# Fitting a nanobody to a RelE/ParE family protein

A surface that mixes exposed hydrophobic groups with charged side chains and open backbone poses a chemical problem. A binder must cover the greasy parts while offering partners to the polar groups it takes out of water. The target here, a bacterial plasmid stabilization system protein of the RelE/ParE family, presents such a surface across a helix, neighboring strands and their loops.

Target sequence: MKQVVFHPLAEKELIDAAIYYEGQEPDLGEKYLAEVGQAVSFIAQYPEAGFIVRGSLRRLTLPKFPYYLLYRVLGNAQIRVLAVAHHKRRPKYWVDRE

Starting nanobody (VHH): QVQLVESGGSLVQPGGSLRLSCAASGRTSSIYFMGWFRQAPGKEREFVAAIDWIDPSTNYADSAKGRFTLSRDNTKNTVYLQMNSLKPDDTAVYYCAADDLTDLGDDYDFLPYWGQGTQVTVSS

Here is the predicted structure of the unmutated complex.
Amino acid sequence: MKQVVFHPLAEKELIDAAIYYEGQEPDLGEKYLAEVGQAVSFIAQYPEAGFIVRGSLRRLTLPKFPYYLLYRVLGNAQIRVLAVAHHKRRPKYWVDRE
Amino acid sequence: QVQLVESGGSLVQPGGSLRLSCAASGRTSSIYFMGWFRQAPGKEREFVAAIDWIDPSTNYADSAKGRFTLSRDNTKNTVYLQMNSLKPDDTAVYYCAADDLTDLGDDYDFLPYWGQGTQVTVSS
């Protein structure tokens, strides 16, 4: 399995969304984080399963939340998650992330 | 619940072709990921190809590109894997798998539904 590493801005997006959901309903932030954790485990096991957005960039949609993981498979057995993006955010706001 | 039934696996000669089918039934309106995985004896299961059911796009592992083609029939909730130019290395049990947004329960499994598998054997 490959190692998954979050870009700092993607990590912030994850935390901000979890705080938002927990404020809406008890345990909802925890459910959100659990679903992200399952998606992370999936791409670690099956790095090529995410759908190509552009070039080497891949996306995986979360089942129960309006977010997707945007990630890249690197040549050193590493996966870099570049964004945890809400479906309604401006497309390509993440284009400068490495 | 979603039920998946694979069919079409068989024995073929190298260079031959096969078409696998995966029919989904049950609560299929919430499927958004549907794809094929395979496992050869003594190896870890690996990704082959998948389709985004909602925002239609297809995706292939490097081992499948150029040889395998994934298509779907939304009216039948069925996904087809056309496999051409088959090689002995393609010998495996092929599994269909899907994700159902409404039926995750407490286990939080990202890809909870798997078929029984269909055997593909490529041999002289």

Residues are numbered sequentially along each chain, without an antibody numbering scheme. Every verdict on binding comes from a calculation on a predicted structure, and nothing is measured.

At the outset, the binder's CDR1 meets target residues F51, T61 and P63, while CDR2 covers E48 through F51 and reaches R58 and R59. CDR3 lies along the helix from K31 to F42 and against the loop bearing P63 and K64. Framework residues F37 and F47 cover the target's Y46 and its neighbors. Each trial alters the template, meaning the best design so far, and is compared with it.

## The strand face and the adjoining helix

In trial 1, the CDR1 change F33W is predicted to be deleterious. The binder's F33 packs against the target's F51, ring against ring, whereas the tryptophan variant cannot be placed on the target with confidence. The larger indole may be hard to accommodate, though no reliable structure shows this. The starting design remains the template.

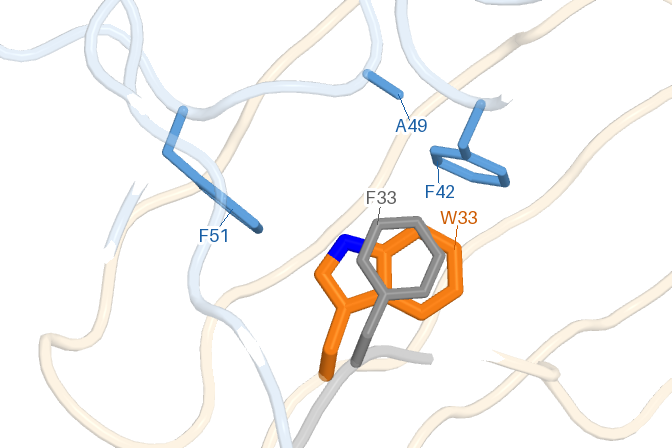
Binder change F33W near target F42, A49 and F51, with the old side chain in gray, the new one in orange and target residues in blue. These views use one predicted model apiece and draw its polar contacts as dashes; the text goes by what most predictions agree on, which may be fewer bonds.

Trial 2 combines D52G in CDR2 with F110L in CDR3 and is predicted to diminish binding. In the template, D52 rests on the target's F51 and forms a salt bridge with R59, while F110 fits among target residues Q38, A39, F42, L60 and P63. Glycine removes the charge, and leucine offers less surface than a phenyl ring. Either loss could explain why no dependable complex emerges, and the pair is discarded.

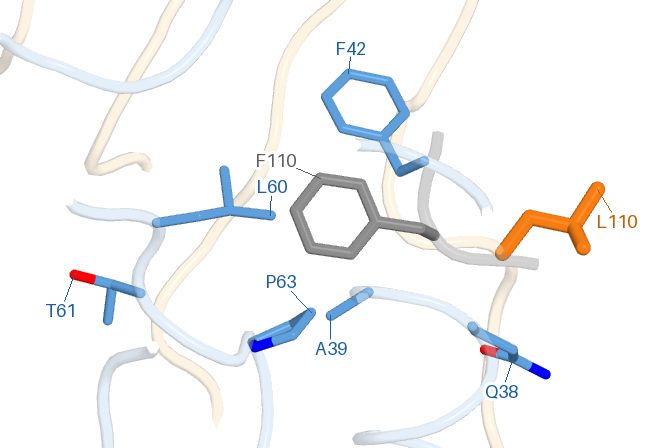
Binder change F110L among target Q38, A39, F42, L60, T61 and P63.

Pairing S57R in CDR2 with Y108W in CDR3, trial 3 is also predicted to be deleterious. The binder's S57 only grazes the target's F51 and R59. Y108 lies on the target helix at K31, A34 and Q38, with a backbone hydrogen bond to Q38. Arginine might be repelled by R59, or tryptophan might fit the helix poorly, but the new binding mode is too uncertain to say. Neither change is kept.

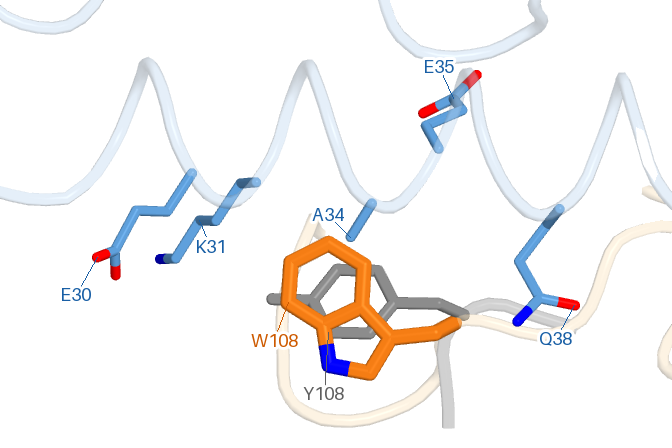
Binder change Y108W beside target K31, A34, E35 and Q38.

S57K and L101I, made together in trial 4, are predicted to diminish binding. Lysine puts a positive charge near the target's R59, and isoleucine moves the branch point of a CDR3 side chain that packs on the target's P63. Again the complex is unresolved, and the template stands. Both cationic replacements of S57 fare poorly, which suggests repulsion, although neither is tested alone.

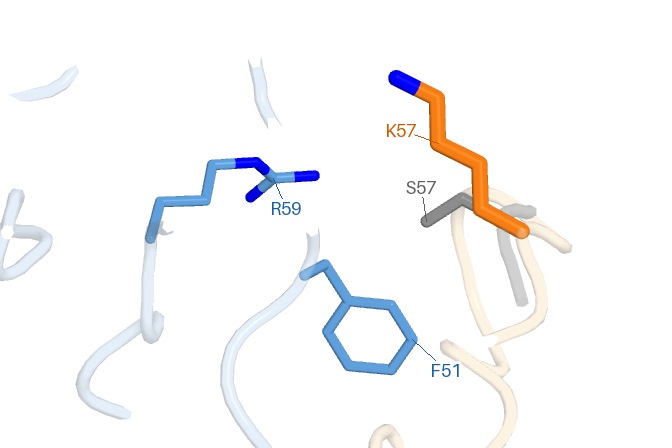
Binder change S57K next to target F51 and R59.

Trial 5 makes the CDR1 change Y32A, which is predicted to boost binding. The tyrosine packs on the target's T61 and P63, while alanine makes no consistent contact with the target. The contacts therefore do not explain the gain, although a smaller residue might let nearby loops settle differently. The A32 variant becomes the template.

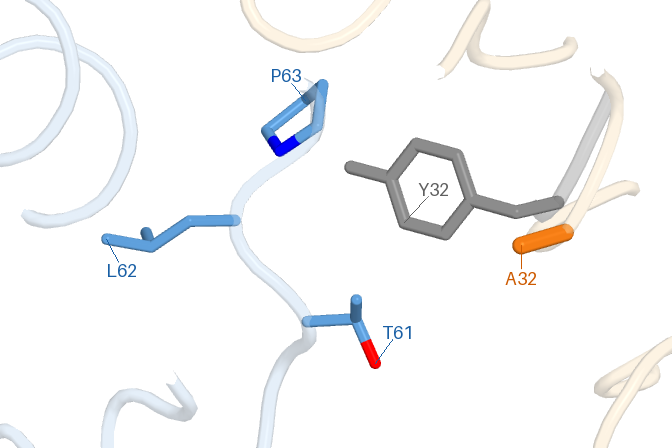
Binder change Y32A beside target T61, L62 and P63.

The CDR3 change Y108G, in trial 6, is predicted to be beneficial. In the current template, Y108 lies on the target's K31, A34 and E35. Glycine gives up this packing and only brushes Q38, but the binder's F110 now packs against Q38. A plausible reading is that removing the ring lets the loop seat F110 more snugly on the helix. G108 is carried forward.

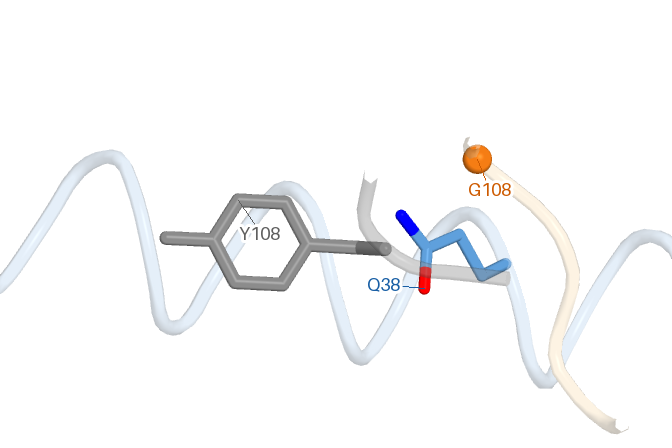
Binder change Y108G near target Q38, with the old binder laid onto the new pose.

Trial 7 introduces F33Y in CDR1 and D103Y in CDR3, a pair predicted to boost binding. Where F33 packs only on the target's F51, Y33 also reaches F42 and L60 and forms a hydrogen bond to the backbone of A49. Tyrosine suits such a spot because it keeps a flat ring while adding a polar tip. At position 103, slight contact with the target's K64 gives way to a backbone hydrogen bond. The credit cannot be divided, and both changes enter the template.

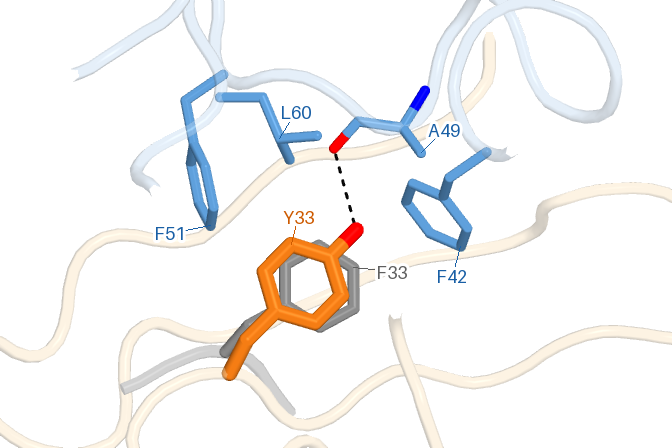
Binder change F33Y among target F42, A49, F51 and L60.

## CDR3 and CDR1 around the helix and the proline loop

Restoring tyrosine with G108Y in trial 8 is predicted to be deleterious. In the model of the present template, G108 makes a backbone hydrogen bond to the target's Q38, and tyrosine trades this for packing on the same residue. Farther away, the binder's Y33 loses the target's F42, and framework R45 loses a hydrogen bond to the target's Y46. Bulk at 108 appears to shift the wider interface, so glycine stays.

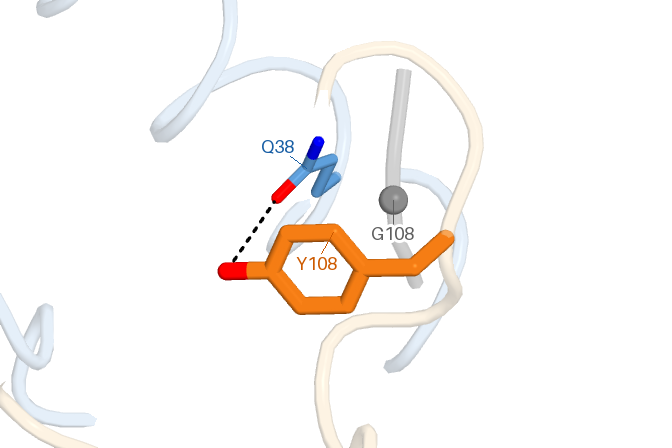
Binder change G108Y beside target Q38.

Binding is predicted to diminish in trial 9, which combines A32Y with the CDR3 change D109G. Y32 regains the target's T61 and P63, and position 109 remains marginal, skimming Q38 before and both Q38 and K64 after. The binder's L104 picks up the target's F65, but Y33 loses F42 and Y103 loses its backbone bond to K64. The added packing seems not to repay these losses, and the pair is dropped.

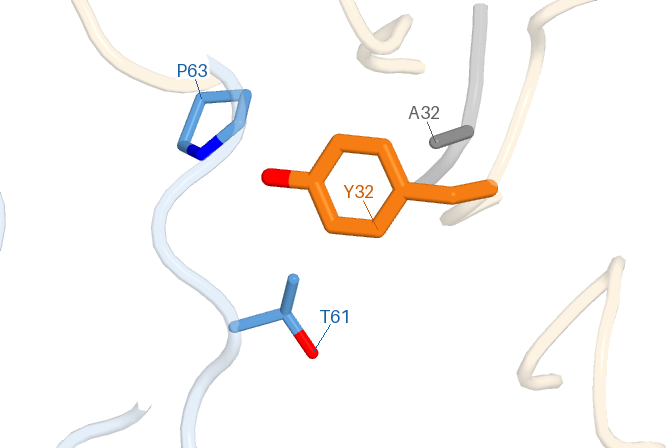
Binder change A32Y, made together with D109G, beside target T61 and P63.

Trial 10 makes A32Y alone, and it too is predicted to be deleterious. The ring packs on the target's P63, and the binder's D55 gains a salt bridge with R59. However, Y33 loses both its packing on F42 and its hydrogen bond to the A49 backbone. In this setting, a large residue at 32 may draw its neighbor out of position. The template retains A32.

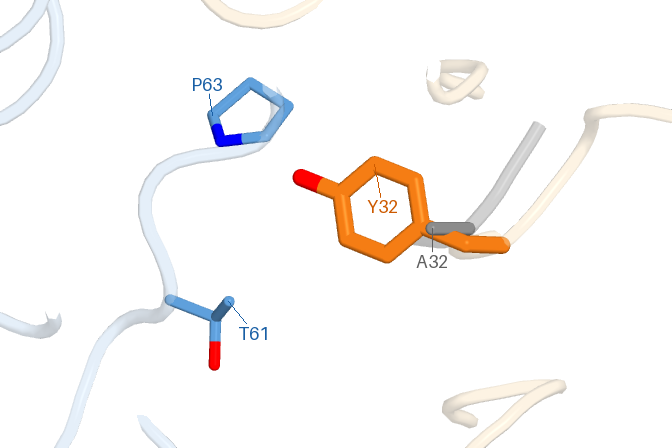
Binder change A32Y on its own, beside target T61 and P63.

D109G by itself, in trial 11, is predicted to diminish binding sharply. Aspartate scarcely meets the target's Q38, and glycine makes only glancing contact with E35, Q38 and K64. The binder's D55 gains its bridge to R59, but Y33 parts from the target's F42 and R45 from Y46. D109 may help shape the loop beside F110, a role poorly filled by a second consecutive glycine. The contacts do not explain why the penalty is milder with Y32 present. D109 stays.

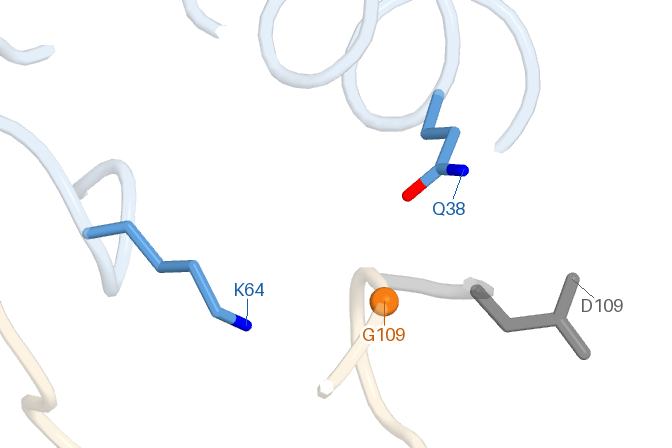
Binder change D109G near target Q38 and K64, with the old binder laid onto the new pose.

Trial 12 joins G108N and L111V in CDR3 and is predicted to be strongly deleterious. In the template, G108 bonds through its backbone to the target's Q38, and L111 packs on the target's F42. Asparagine may constrain the loop, while the shorter valine may fall short of F42. With no trustworthy pose, the effects cannot be separated, and both changes are set aside.

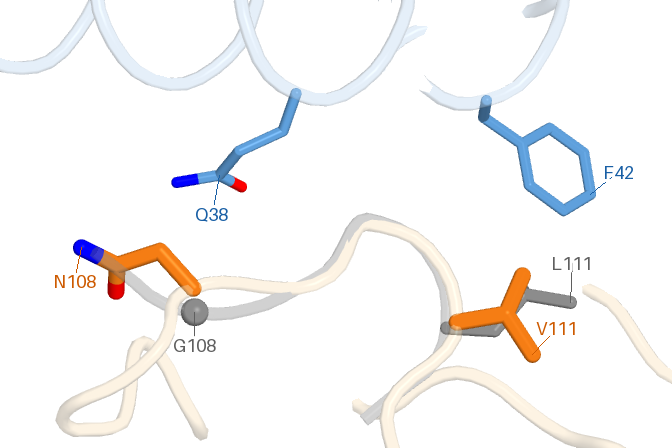
Binder changes G108N and L111V near target Q38 and F42.

## Polar contacts on either side of the site

A large drop in binding is predicted for the CDR2 change N59D in trial 13. The binder's N59 hydrogen bonds to the backbone of target residues E48, A49 and G50 and packs on F51. Aspartate has almost the same shape, but it cannot donate hydrogen bonds from its side chain, and it brings a negative charge toward E48. These differences probably explain why the variant finds no convincing placement. Asparagine is retained.

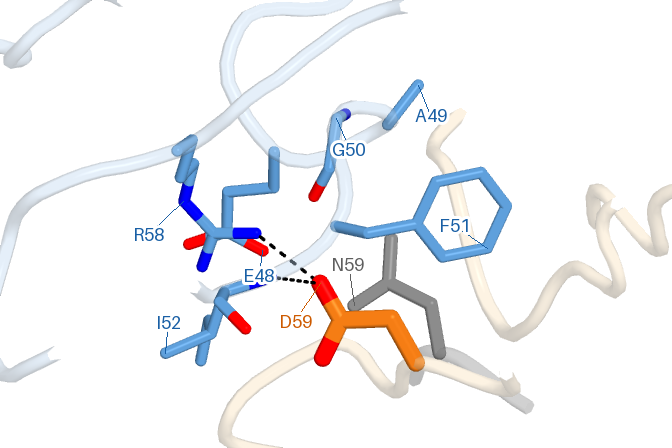
Binder change N59D near target E48, A49, G50, F51 and R58.

In trial 14, the CDR3 change D100E is predicted to be highly deleterious. D100 makes a backbone hydrogen bond to the target's K64, whereas E100 merely brushes P63. The binder's D55 engages the target's R59 and L104 reaches Y21, but Y33 loses F42 and the A49 backbone, and R45 loses Y46. Because the charge is unchanged, the extra methylene group presumably disturbs the loop geometry. The template keeps D100.

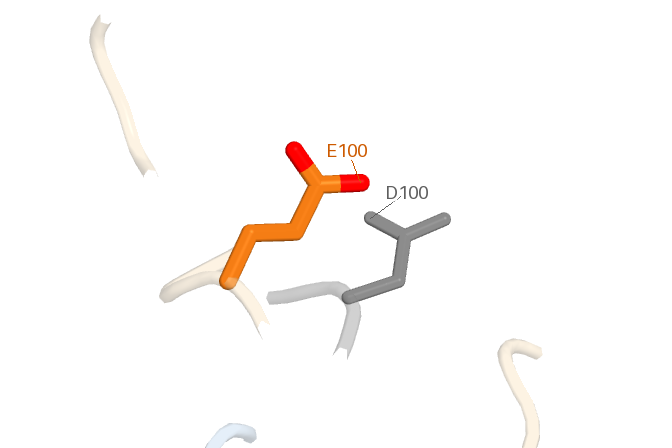
Binder change D100E, with no target residue close enough to be drawn.

## CDR2 and the aromatic patch

Trial 15 combines A32Y with the CDR2 change A50L and is predicted to be beneficial. A50 hardly reaches the target's F51, but leucine packs against it, and Y32 covers T61 and P63. The binder's Y33 gives up F42 and the A49 backbone, gaining instead P63 and a hydrogen bond to the T61 backbone. D55 also bridges to R59.

Since A32Y alone is predicted to diminish binding to the target when made on the same template, A50L accounts for the reversal. Leucine may fill space beside F51 while Y33 settles toward T61. Its effect alongside A32 is untested, and both changes are carried forward.

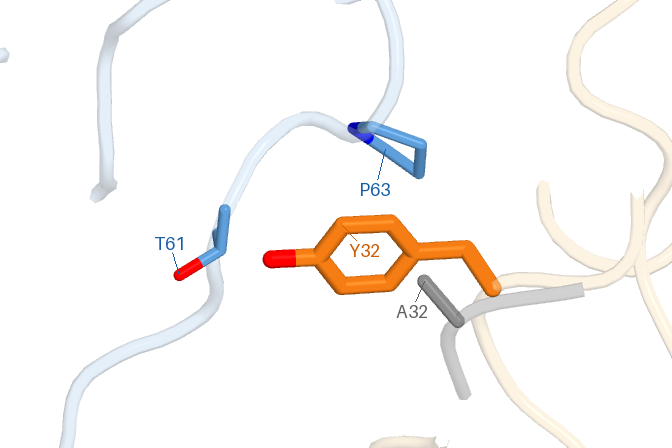
Binder change A32Y, made together with A50L, beside target T61 and P63.

Enlarging the same position with L50F in trial 16 is predicted to diminish binding. Phenylalanine touches the target's F42 and A49 as well as F51, yet the binder's L104 loses its packing on K64 and F65. The rigid ring may pry the partners apart, so that a local gain costs contact along CDR3. Leucine stays.

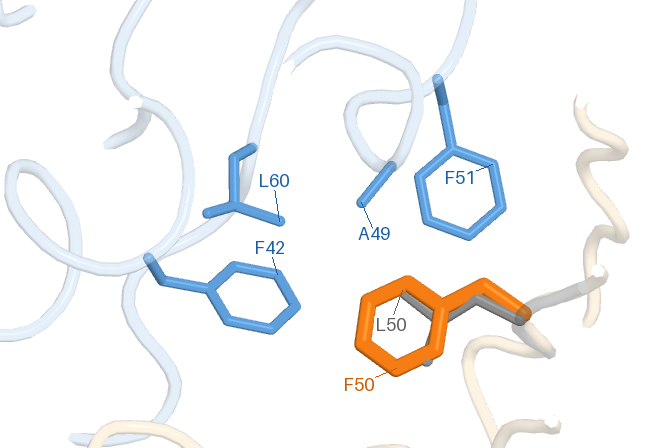
Binder change L50F among target F42, A49, F51 and L60.

L50K, in trial 17, is predicted to be severely deleterious. Leucine's packing on the target's F51 gives way to a complex that cannot be modelled reliably. The likely difficulty is the cost of taking a charged amine out of water and placing it in a hydrophobic patch. The template is unchanged.

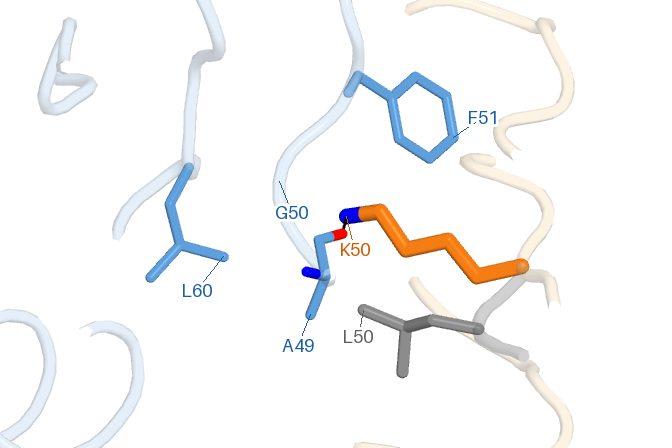
Binder change L50K near target A49, G50, F51 and L60.

Trial 18 pairs D55Y in CDR2 with D106N in CDR3 and is predicted to be about neutral. Tyrosine replaces the salt bridge to the target's R59 with a faint contact. D106 only skims the target's A34 and Q38, whereas N106 packs on K31 and A34, and the binder's L104 loses F65. Gains and losses may cancel, or each may matter little. The template is retained.

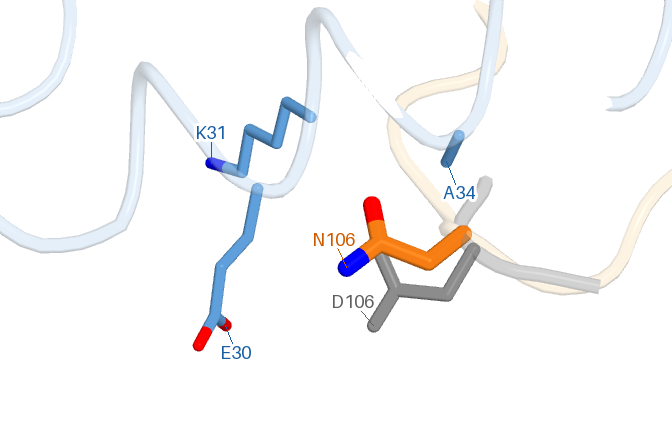
Binder change D106N beside target E30, K31 and A34.

## What the target asks of a binder

The best design overall is the template from trial 15. It carries F33Y, A50L, D103Y and Y108G, with position 32 back at its original tyrosine. Its interface is modelled with confidence, and it is predicted to bind far better than the starting design.

Final sequence: QVQLVESGGSLVQPGGSLRLSCAASGRTSSIYYMGWFRQAPGKEREFVALIDWIDPSTNYADSAKGRFTLSRDNTKNTVYLQMNSLKPDDTAVYYCAADDLTYLGDDGDFLPYWGQGTQVTVSS

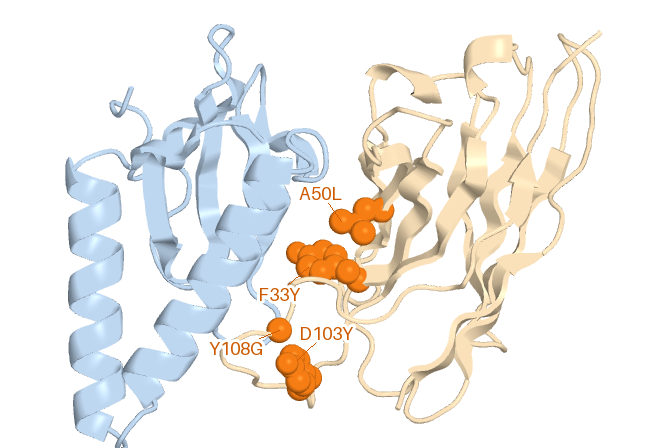
The whole final complex, with the target in pale blue, the binder in pale orange and side chains that differ from the start as orange spheres.

The predictions favor hydrophobic side chains of well-matched size over the target's F42, F51, L60 and P63. Binder position 50 does best with leucine, ahead of phenylalanine and far ahead of lysine. Position 33 suits a single aromatic ring, with tyrosine also able to bond to the target backbone, while tryptophan is disfavored. Y32 is favored in company with L50, but not with A50. The binder's F110 and L111 cover F42, L101 covers P63, and framework F37 and F47 cover Y46, although none of these is varied alone.

Around this core, the predictions favor precise polar geometry. The binder needs the neutral amide of N59 facing the target's backbone from E48 to G50, and aspartate rather than glutamate at 100 near K64, where Y103 also makes a backbone bond. Along the helix, glycine at 108 next to aspartate at 109 is preferred. The changes to avoid are bulk at 108, glycine at 109, charge at 50 or 59 and, more tentatively, positive charge at 57 near the target's R59. An added contact appears worthwhile only when the rest of the interface can accommodate it.